# Fitting a nanobody to a mixed surface of helix and strand

How can one binder cover exposed hydrophobic side chains while also satisfying the charges and backbone groups beside them? That is the problem posed by this site on a large polyvalent protein associated domain-containing protein from Eubacteriales, whose sequence here may be a single domain. The binder is a 118-residue nanobody.

Target: MSDIEEILAALTPKWFDRATVYTGSEGEFRYRFRREKETVSAAVYTRLCYEKAEDVEEREFPRDEQGVESLRQWVAERYQSFLSSNKG

Starting binder: QVQLQESGGGLVQAGGSLRLSCAASGTISGIDYTGWYRQAPGKERELVAGIFKDGETYYADSVKSRFTISRDNAKNTVYLQMNSLKPEDTAVYYCAAFLFDGGLRAYWGQGTQVTVSS

A model of the two together, with the target as the first chain:
């Protein structure tokens, strides 16, 4: 099974009560979730770390069940777009 | 690295109870979060309940007050007590263990069927 799909299914607002930042990757597709004040930001990128990557796409979502669902959908869509762009 | 074995599923009448178990083995010292998930035919997998390493819990609204997640550290086992079962609870139930350090990783069990008849 794809780890990113499983991670997204597992993610809930409660994760952000435990840690400020979560990072992960699926091959060259990299992602980072960060707790802000009232929101969670999700970033996706393909090389280097978040701080140095030049292709970061980032969006904020409300820190609640509906916002995390929107985050899941957005990151999944970005992952599918990445796969389509990197198929031979 | 982490193996999960679910048990306790089966057929039960509406209003009844079941207790699911998720026994973990392997390199288990790094597990930060264990969750119970379910997937009904034609639907996406959804989180039902979770328990963090420090014991804090989470419940989906649809099961709150009816389901209880707990952990026995001596047995490396996480339980889901399911009371007042409804036909809508019919699904394959999966246990998952998540490690946070060094990048997110997930390990899943094979699933156990729960069928609630009316």
């Amino acid at each position: 099974m794809s780890d990113i799909e499983e991670i997204l299914a597992a993610l809930t607002p409660k994760w952000f009560d435990r840690a400020t930042v979560y990072t992960g990757s699926e091959g060259e597709f990299r992602y980072r979730f960060r707790r802000e004040k009232e929101t969670v930001s999700a970033a996706v990128y393909t090389r280097l770390c978040y701080e140095k990557a030049e292709d970061v796409e980032e969006r904020e979502f409300p820190r609640d069940e509906q916002g995390v669902e929107s985050l899941r959908q957005w990151v999944a869509e970005r992952y599918q777009s990445f796969l389509s762009s990197n198929k031979g | 690295q982490v193996q999960l074995q679910e048990s306790g599923g089966g057929l039960v009448q509406a209003g009844g109870s079941l207790r699911l178990s998720c026994a973990a083995s392997g390199t288990i010292s790094g597990i930060d979060y264990t969750g119970w998930y379910r997937q009904a035919p034609g639907k996406e997998r959804e989180l039902v309940a979770g328990i963090f390493k420090d014991g804090e819990t989470y419940y989906a609204d649809s099961v709150k007050s009816r389901f209880t997640i707990s952990r026995d550290n001596a047995k490396n086992t996480v339980y889901l007590q399911m009371n007042s079962l409804k036909p809508e609870d019919t699904a394959v139930y999966y246990c998952a263990a998540f490690l946070f350090d060094g990048g997110l990783r997930a390990y899943w069990g094979q699933g156990t069927q729960v069928t609630v008849s009316s």

Numbering runs sequentially along each chain, with no antibody scheme applied. The target presents Ile7, Ala10, Lys14, Trp15 and Arg18 on helices, Thr12 on a loop, and Tyr22 through Ser25 on a strand. All structures and effects on binding are computed, not measured. Each design makes substitutions in the incumbent, the best binder so far, and is compared with it.

## Design 1: Phe52→Tyr

Q: The binder's Phe52, in CDR2, rests against target Lys14, Trp15 and Arg18. Is Phe52→Tyr worth making?

A: Probably not; binding is predicted to fall sharply. No reliable bound arrangement emerges, so there are no new contacts to interpret. The added hydroxyl may lack room or a partner. The starting binder remains the incumbent.

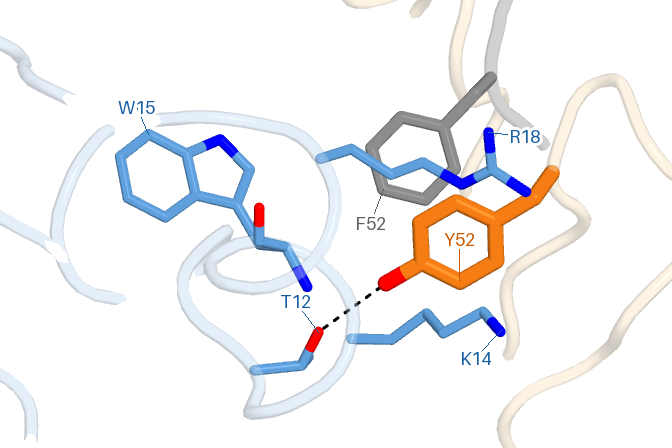
Phe52→Tyr beside target Lys14, Trp15 and Arg18, with the old side chain gray, the new one orange and target residues blue. The close-ups each come from a single predicted structure, whose polar contacts are dashed; the text follows the consensus of the predictions, so the two can differ.

## Design 2: Tyr33→Val and Tyr58→Asp

Q: Tyr33 in CDR1 lies on target Trp15. Tyr58 in CDR2 meets target Thr12 and Lys14 and hydrogen-bonds to Glu65. Do Tyr33→Val and Tyr58→Asp make the nanobody bind more tightly?

A: No, about as tightly, by prediction. Val33 only grazes Trp15. Asp58 still touches Thr12 and Lys14 and hydrogen-bonds to Thr12, while the backbone of binder Thr57 bonds to Lys14. Polar gains may offset lost packing. Neither substitution is kept.

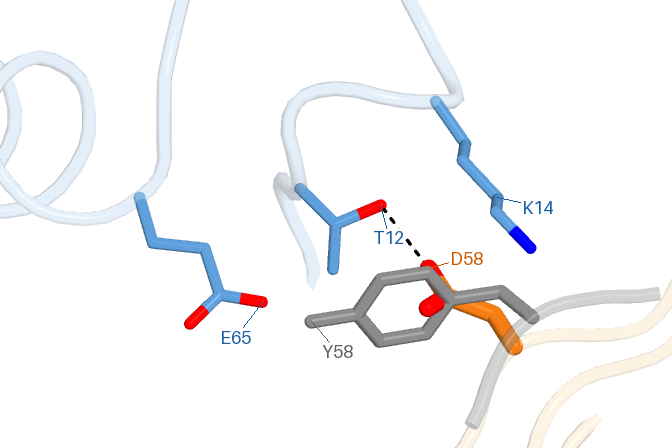
Tyr58→Asp with target Thr12, Lys14 and Glu65.

## Design 3: Gly103→Asp

Q: Gly103 in CDR3 just brushes target Thr23. Would Gly103→Asp loosen the binder's grip?

A: No, the predicted grip tightens. Asp103 hydrogen-bonds to target Thr23 and Ser25 and lies against Thr23 and Gly24, although binder Tyr58 loses its bond to Glu65. A short carboxylate seems well suited to this hydroxyl-bearing strand. This becomes the incumbent.

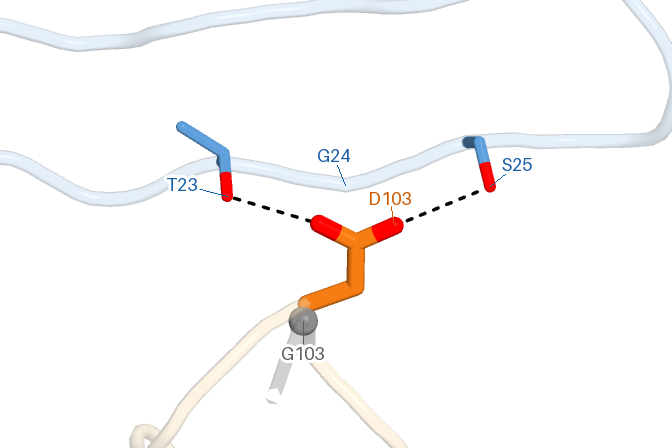
Gly103→Asp with target Thr23, Gly24 and Ser25.

## Design 4: Tyr58→Glu

Q: Tyr58 now makes only glancing contact with target Glu65. How should Tyr58→Glu rank against the incumbent?

A: Above it in predicted binding. Glu58 hydrogen-bonds to target Thr12 and packs against Thr12 and Lys14. The binder's Thr57 backbone bonds to Lys14, while its Leu104 stops packing on Thr23. The acid probably suits this polar, positively charged spot better than a loosely engaged ring. Glu58 is carried forward.

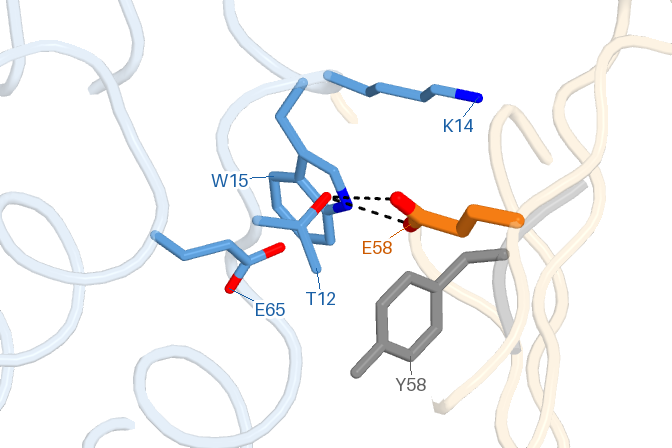
Tyr58→Glu with target Thr12, Lys14, Trp15 and Glu65.

## Design 5: Tyr33→Leu and Leu104→Ile

Q: Tyr33 contacts target Trp15. Leu104 in CDR3 contacts target Ile7, Trp15 and Tyr22, and pairs backbone to backbone with Thr23. How do Tyr33→Leu and Leu104→Ile affect binding?

A: Positively, according to the prediction. Leu33 still covers Trp15. Ile104 trades Trp15 for packing on Thr23 and keeps the other contacts. Its β-branching may favor the extended backbone needed for strand pairing, but either substitution could be responsible. Both are kept.

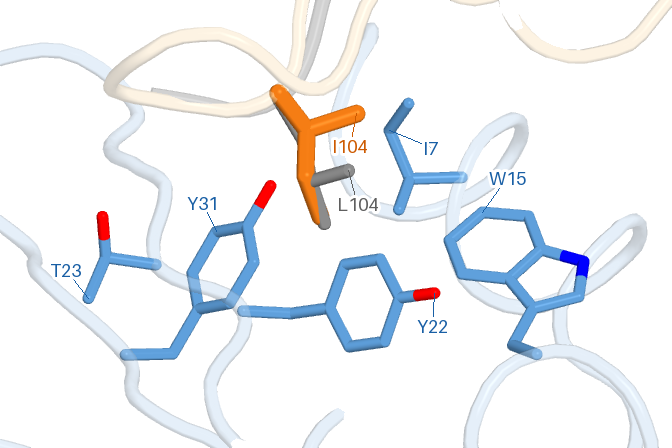
Leu104→Ile with target Ile7, Trp15, Tyr22, Thr23 and Tyr31.

## Design 6: Ile104→Met

Q: Ile104 sits against target Ile7, Tyr22 and Thr23, with a backbone bond to Thr23. Is Ile104→Met worthwhile?

A: Probably not; weaker binding is expected. Met104 keeps these contacts and also reaches target Trp15, Tyr31 and Phe33. Binder Asp103 regains a bond to Ser25 but stops packing on Thr23, and Phe98 loses Trp15. The longer, more flexible chain may unsettle its neighbors. Ile104 stays.

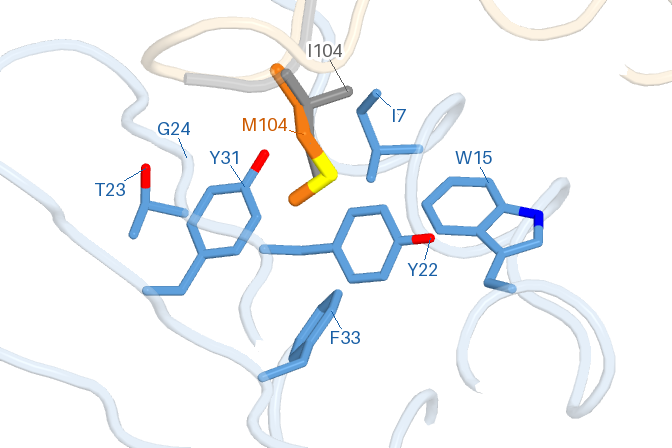
Ile104→Met with target Ile7, Trp15, Tyr22, Thr23, Tyr31 and Phe33.

## Design 7: Phe52→Leu, Glu58→Ser, Gly102→Ser and Asp103→Gly

Q: Phe52 touches target Lys14, Trp15 and Arg18, and Glu58 bonds to target Thr12. On the target strand, Gly102 skims Thr23 and Asp103 bonds to it. With Phe52→Leu, Glu58→Ser, Gly102→Ser and Asp103→Gly, is binding tighter?

A: No, it is predicted to be far weaker, and the complex cannot be placed with confidence. Removing a ring and two helpful acids plausibly weakens both CDR2 and CDR3, but the blame cannot be apportioned. The incumbent stands.

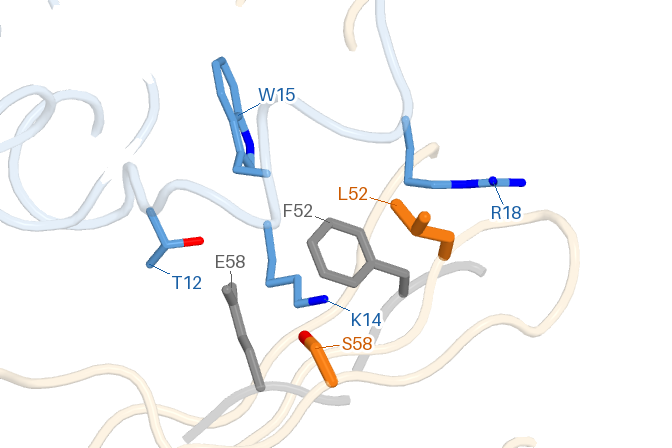
Phe52→Leu and Glu58→Ser with target Thr12, Lys14, Trp15 and Arg18.

## Design 8: Phe100→Tyr

Q: Phe100 in CDR3 leans on target Trp15 and Tyr22. Would Phe100→Tyr cost the binder its hold?

A: Yes, the modelled hold loosens greatly. Tyr100 leaves Trp15, packs on Tyr22 and Thr23, and hydrogen-bonds to Thr23. Other contacts shift too: binder Tyr37 gains a bond to the target's Ala10 backbone, while binder Arg45 loses a salt bridge to Glu6 and Thr57 its bond to Lys14. The hydroxyl may draw the ring out of its hydrophobic seat. Phe100 stays.

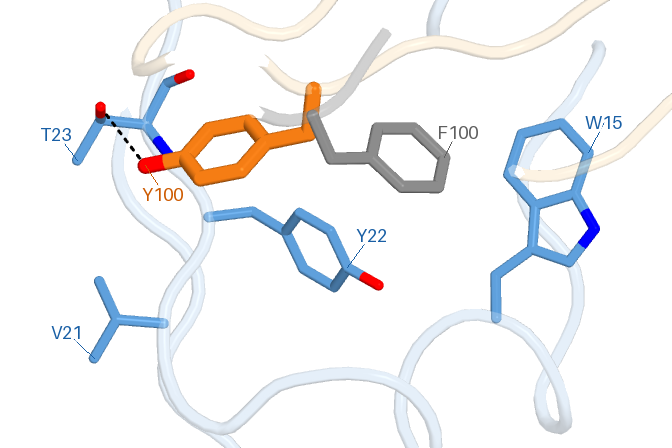
Phe100→Tyr with target Trp15, Val21, Tyr22 and Thr23.

## Design 9: Gly30→Arg, Glu56→Asp, Leu99→Ser and Phe100→Trp

Q: Gly30 and Leu99 make no lasting target contact. Glu56 forms salt bridges with target Lys14 and Arg18, and Phe100 touches target Trp15 and Tyr22. Where do Gly30→Arg, Glu56→Asp, Leu99→Ser and Phe100→Trp together rank?

A: Above the incumbent in computed binding. Trp100 spans Trp15, Tyr22 and now Arg18. Asp56 preserves the salt bridges, while Arg30 and Ser99 have no steady partner. Binder Ile104 gains Trp15, and Phe98 loses Ile7. The broader indole is a plausible cause, though this design does not isolate it. All four substitutions are carried forward.

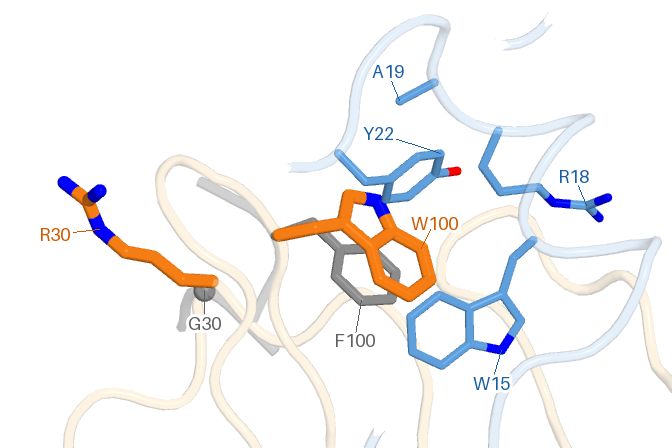
Phe100→Trp and Gly30→Arg, with target Trp15, Arg18, Ala19 and Tyr22.

## Design 10: Trp100→Thr

Q: Trp100 packs against target Trp15, Arg18 and Tyr22. What does Trp100→Thr do to binding?

A: It weakens it, in the prediction. Thr100 reaches only Tyr22, probably because it is too small to span the patch. Trp100 stays.

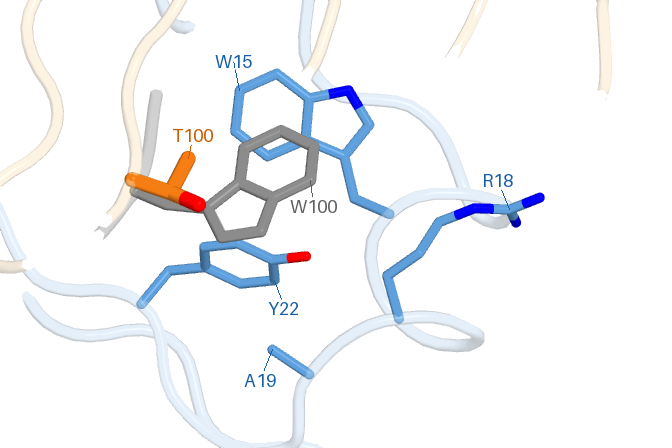
Trp100→Thr with target Trp15, Arg18, Ala19 and Tyr22.

## Design 11: Phe52→Met and Asp56→Ile

Q: Phe52 lies across target Lys14, Trp15 and Arg18, while Asp56 pairs with the charges of Lys14 and Arg18. Are Phe52→Met and Asp56→Ile worth adopting?

A: Probably not; a steep fall in binding is predicted. Met52 touches the same residues as the ring did, and Ile56 packs on Arg18 but cannot form salt bridges. Lost charge pairing is a likely contributor, and lost aromatic packing may be another. Neither substitution is kept.

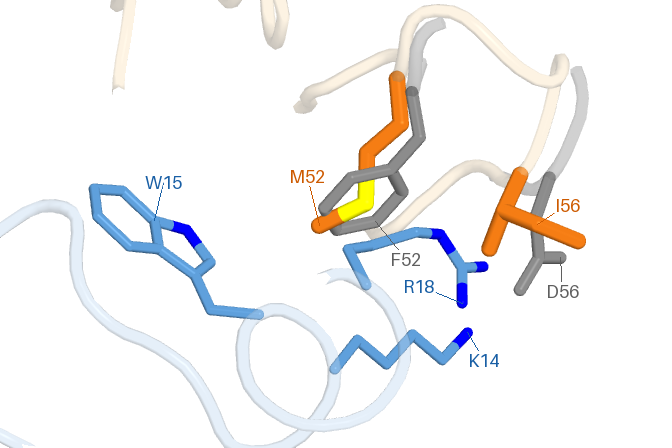
Phe52→Met and Asp56→Ile with target Lys14, Trp15 and Arg18.

## Design 12: Trp100→Ile

Q: Trp100 covers target Trp15, Arg18 and Tyr22. Does the Trp100→Ile variant bind more tightly?

A: No, much less tightly, as modelled. Ile100 touches the same residues, so its partners alone do not explain the drop. Binder Gly102 gains a backbone bond to Thr23, but Asp103 stops packing on the strand and Asp56 on Arg18. A branched chain may replace a flat ring poorly. The incumbent holds.

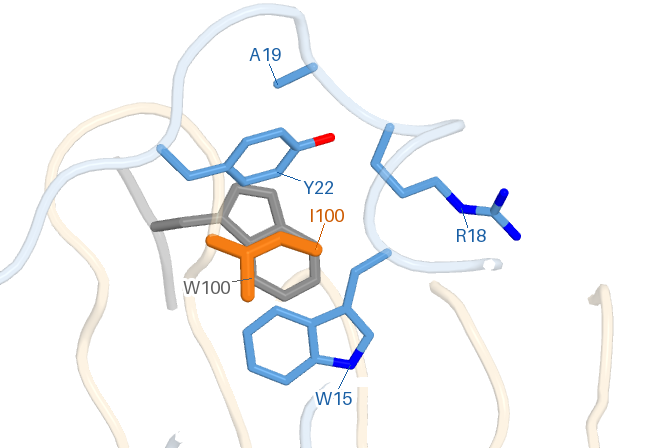
Trp100→Ile with target Trp15, Arg18, Ala19 and Tyr22.

## Design 13: Trp100→Ser

Q: With Trp100 bridging target Trp15, Arg18 and Tyr22, would Trp100→Ser loosen the grip?

A: Yes, the predicted grip slackens greatly. Ser100 retains only Tyr22. Binder Tyr37 and Ile104 pick up contacts, but binder Glu44 comes near the like-charged target Glu69. Lost ring surface is the likely cost, although the contacts do not clearly show why threonine fares less badly than serine or isoleucine. Trp100 remains.

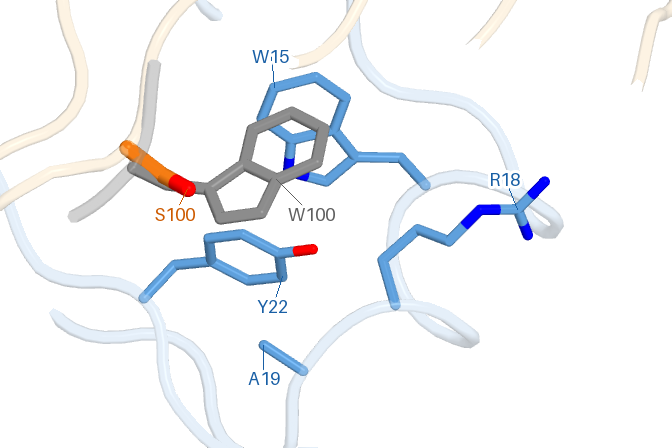
Trp100→Ser with target Trp15, Arg18, Ala19 and Tyr22.

## Design 14: Phe52→Asp

Q: Phe52 contacts target Trp15 and the basic Lys14 and Arg18. How should Phe52→Asp be ranked?

A: Below the incumbent for predicted binding. Asp52 forms a salt bridge with Arg18 but gives up Lys14 and Trp15. Binder Glu58 also pairs with Arg18, while Asp54 and Asp56 lose it. The added acid seems merely to reshuffle charge pairs while sacrificing packing. Phe52 stays.

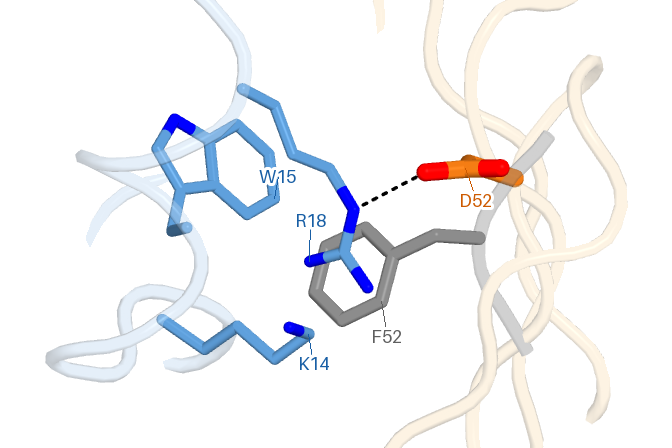
Phe52→Asp with target Lys14, Trp15 and Arg18.

## Design 15: Gly102→Ile

Q: Gly102 in CDR3 scarcely meets target Thr23. How is binding affected by Gly102→Ile?

A: Hardly at all, the prediction suggests. Ile102 makes the same marginal contact, so its extra bulk probably points away from the interface. Gly102 is retained.

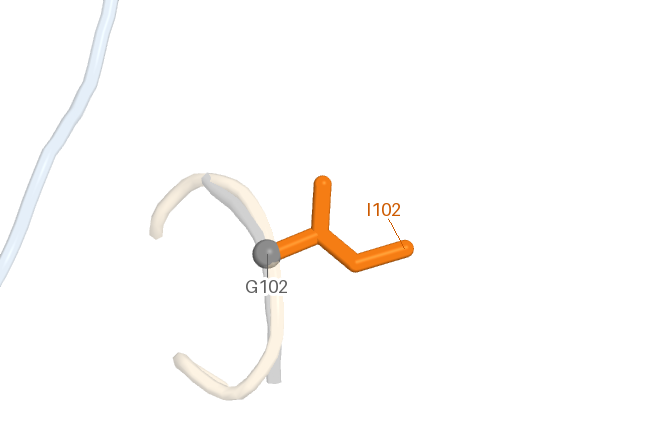
Gly102→Ile, with no target residue near enough to be drawn.

## Design 16: Phe52→Glu and Phe98→Val

Q: Phe52 packs on target Lys14, Trp15 and Arg18, and Phe98 in CDR3 on target Ala10 and Trp15. Is it worth making Phe52→Glu and Phe98→Val?

A: Probably not; much weaker binding is expected. Glu52 touches only Arg18, forming a salt bridge, and Val98 keeps only Trp15. Binder Leu33 loses Trp15 too. Glu58 gains Arg18, but Asp54 loses its bridge to Arg18 and Asp56 its bridge to Lys14. Together the substitutions probably strip too much cover from the helical face. Both are dropped.

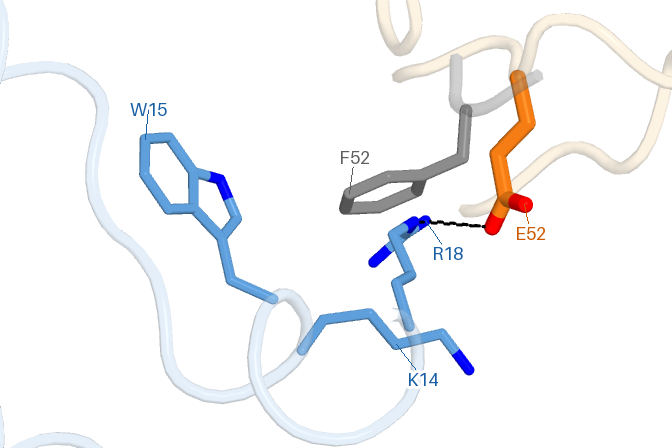
Phe52→Glu with target Lys14, Trp15 and Arg18.

## Design 17: Trp100→Tyr and Asp103→Glu

Q: Trp100 meets target Trp15, Arg18 and Tyr22. Asp103 bonds to target Thr23 and rests on Thr23 and Gly24. Do Trp100→Tyr and Asp103→Glu give tighter binding?

A: No, predicted binding is far weaker. Tyr100 keeps the same partners. Glu103 still touches Gly24 but leaves Thr23 and bonds to Ser25, and binder Asp56 stops packing on Arg18. The longer acid may overshoot, though tyrosine at 100 also fared poorly alone. The incumbent is unchanged.

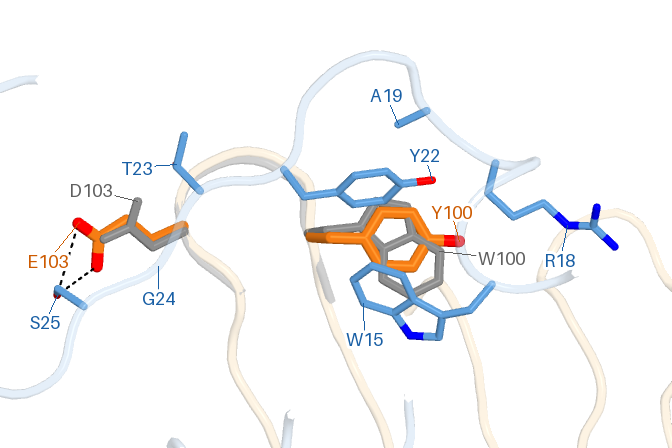
Trp100→Tyr and Asp103→Glu with target Trp15, Arg18, Tyr22, Thr23, Gly24 and Ser25.

## What this target wants from a binder

The best binder is design 9, with a confidently modelled interface and far better predicted binding than the start. It carries Gly30→Arg, Tyr33→Leu, Glu56→Asp, Tyr58→Glu, Leu99→Ser, Phe100→Trp, Gly103→Asp and Leu104→Ile.

Final binder: QVQLQESGGGLVQAGGSLRLSCAASGTISRIDLTGWYRQAPGKERELVAGIFKDGDTEYADSVKSRFTISRDNAKNTVYLQMNSLKPEDTAVYYCAAFSWDGDIRAYWGQGTQVTVSS

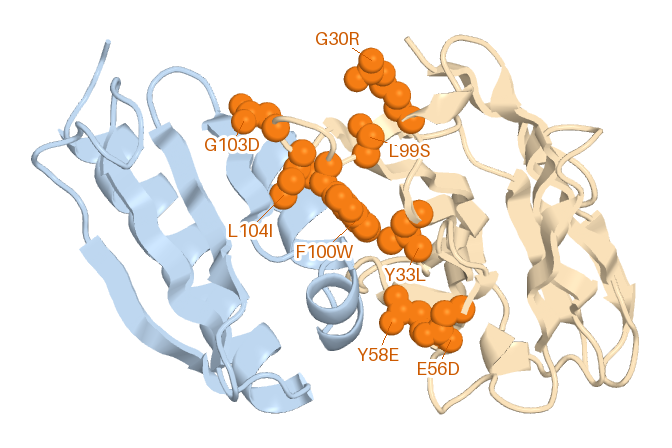
The final complex, with the target pale blue, the binder pale orange and side chains that differ from the start as orange spheres.

The predictions favor a hydrophobic cluster around target Trp15, formed by the binder's Leu33, Phe52, Phe98, Trp100 and Ile104. Positions 52 and 100 appear to need aromatic rings without hydroxyls: phenylalanine at 52, and tryptophan, or the original phenylalanine, at 100. Position 104 prefers isoleucine to methionine, and its backbone pairs with target Thr23.

Around this cluster, the predictions favor acids with specific partners. Binder Asp54 pairs with target Arg18, Asp56 with Lys14 and Arg18, Glu58 with Thr12, and Asp103 with Thr23. The framework's Tyr37 and Trp108 meet target Ala10 and Glu6, though neither was varied. Position 102 tolerates bulk without gaining from it.

They argue against tyrosine at 52 or 100, small or aliphatic residues at 100, and trading the ring at 52 for another acid. Extra contacts alone are no assurance of better predicted binding when they disturb those already in place.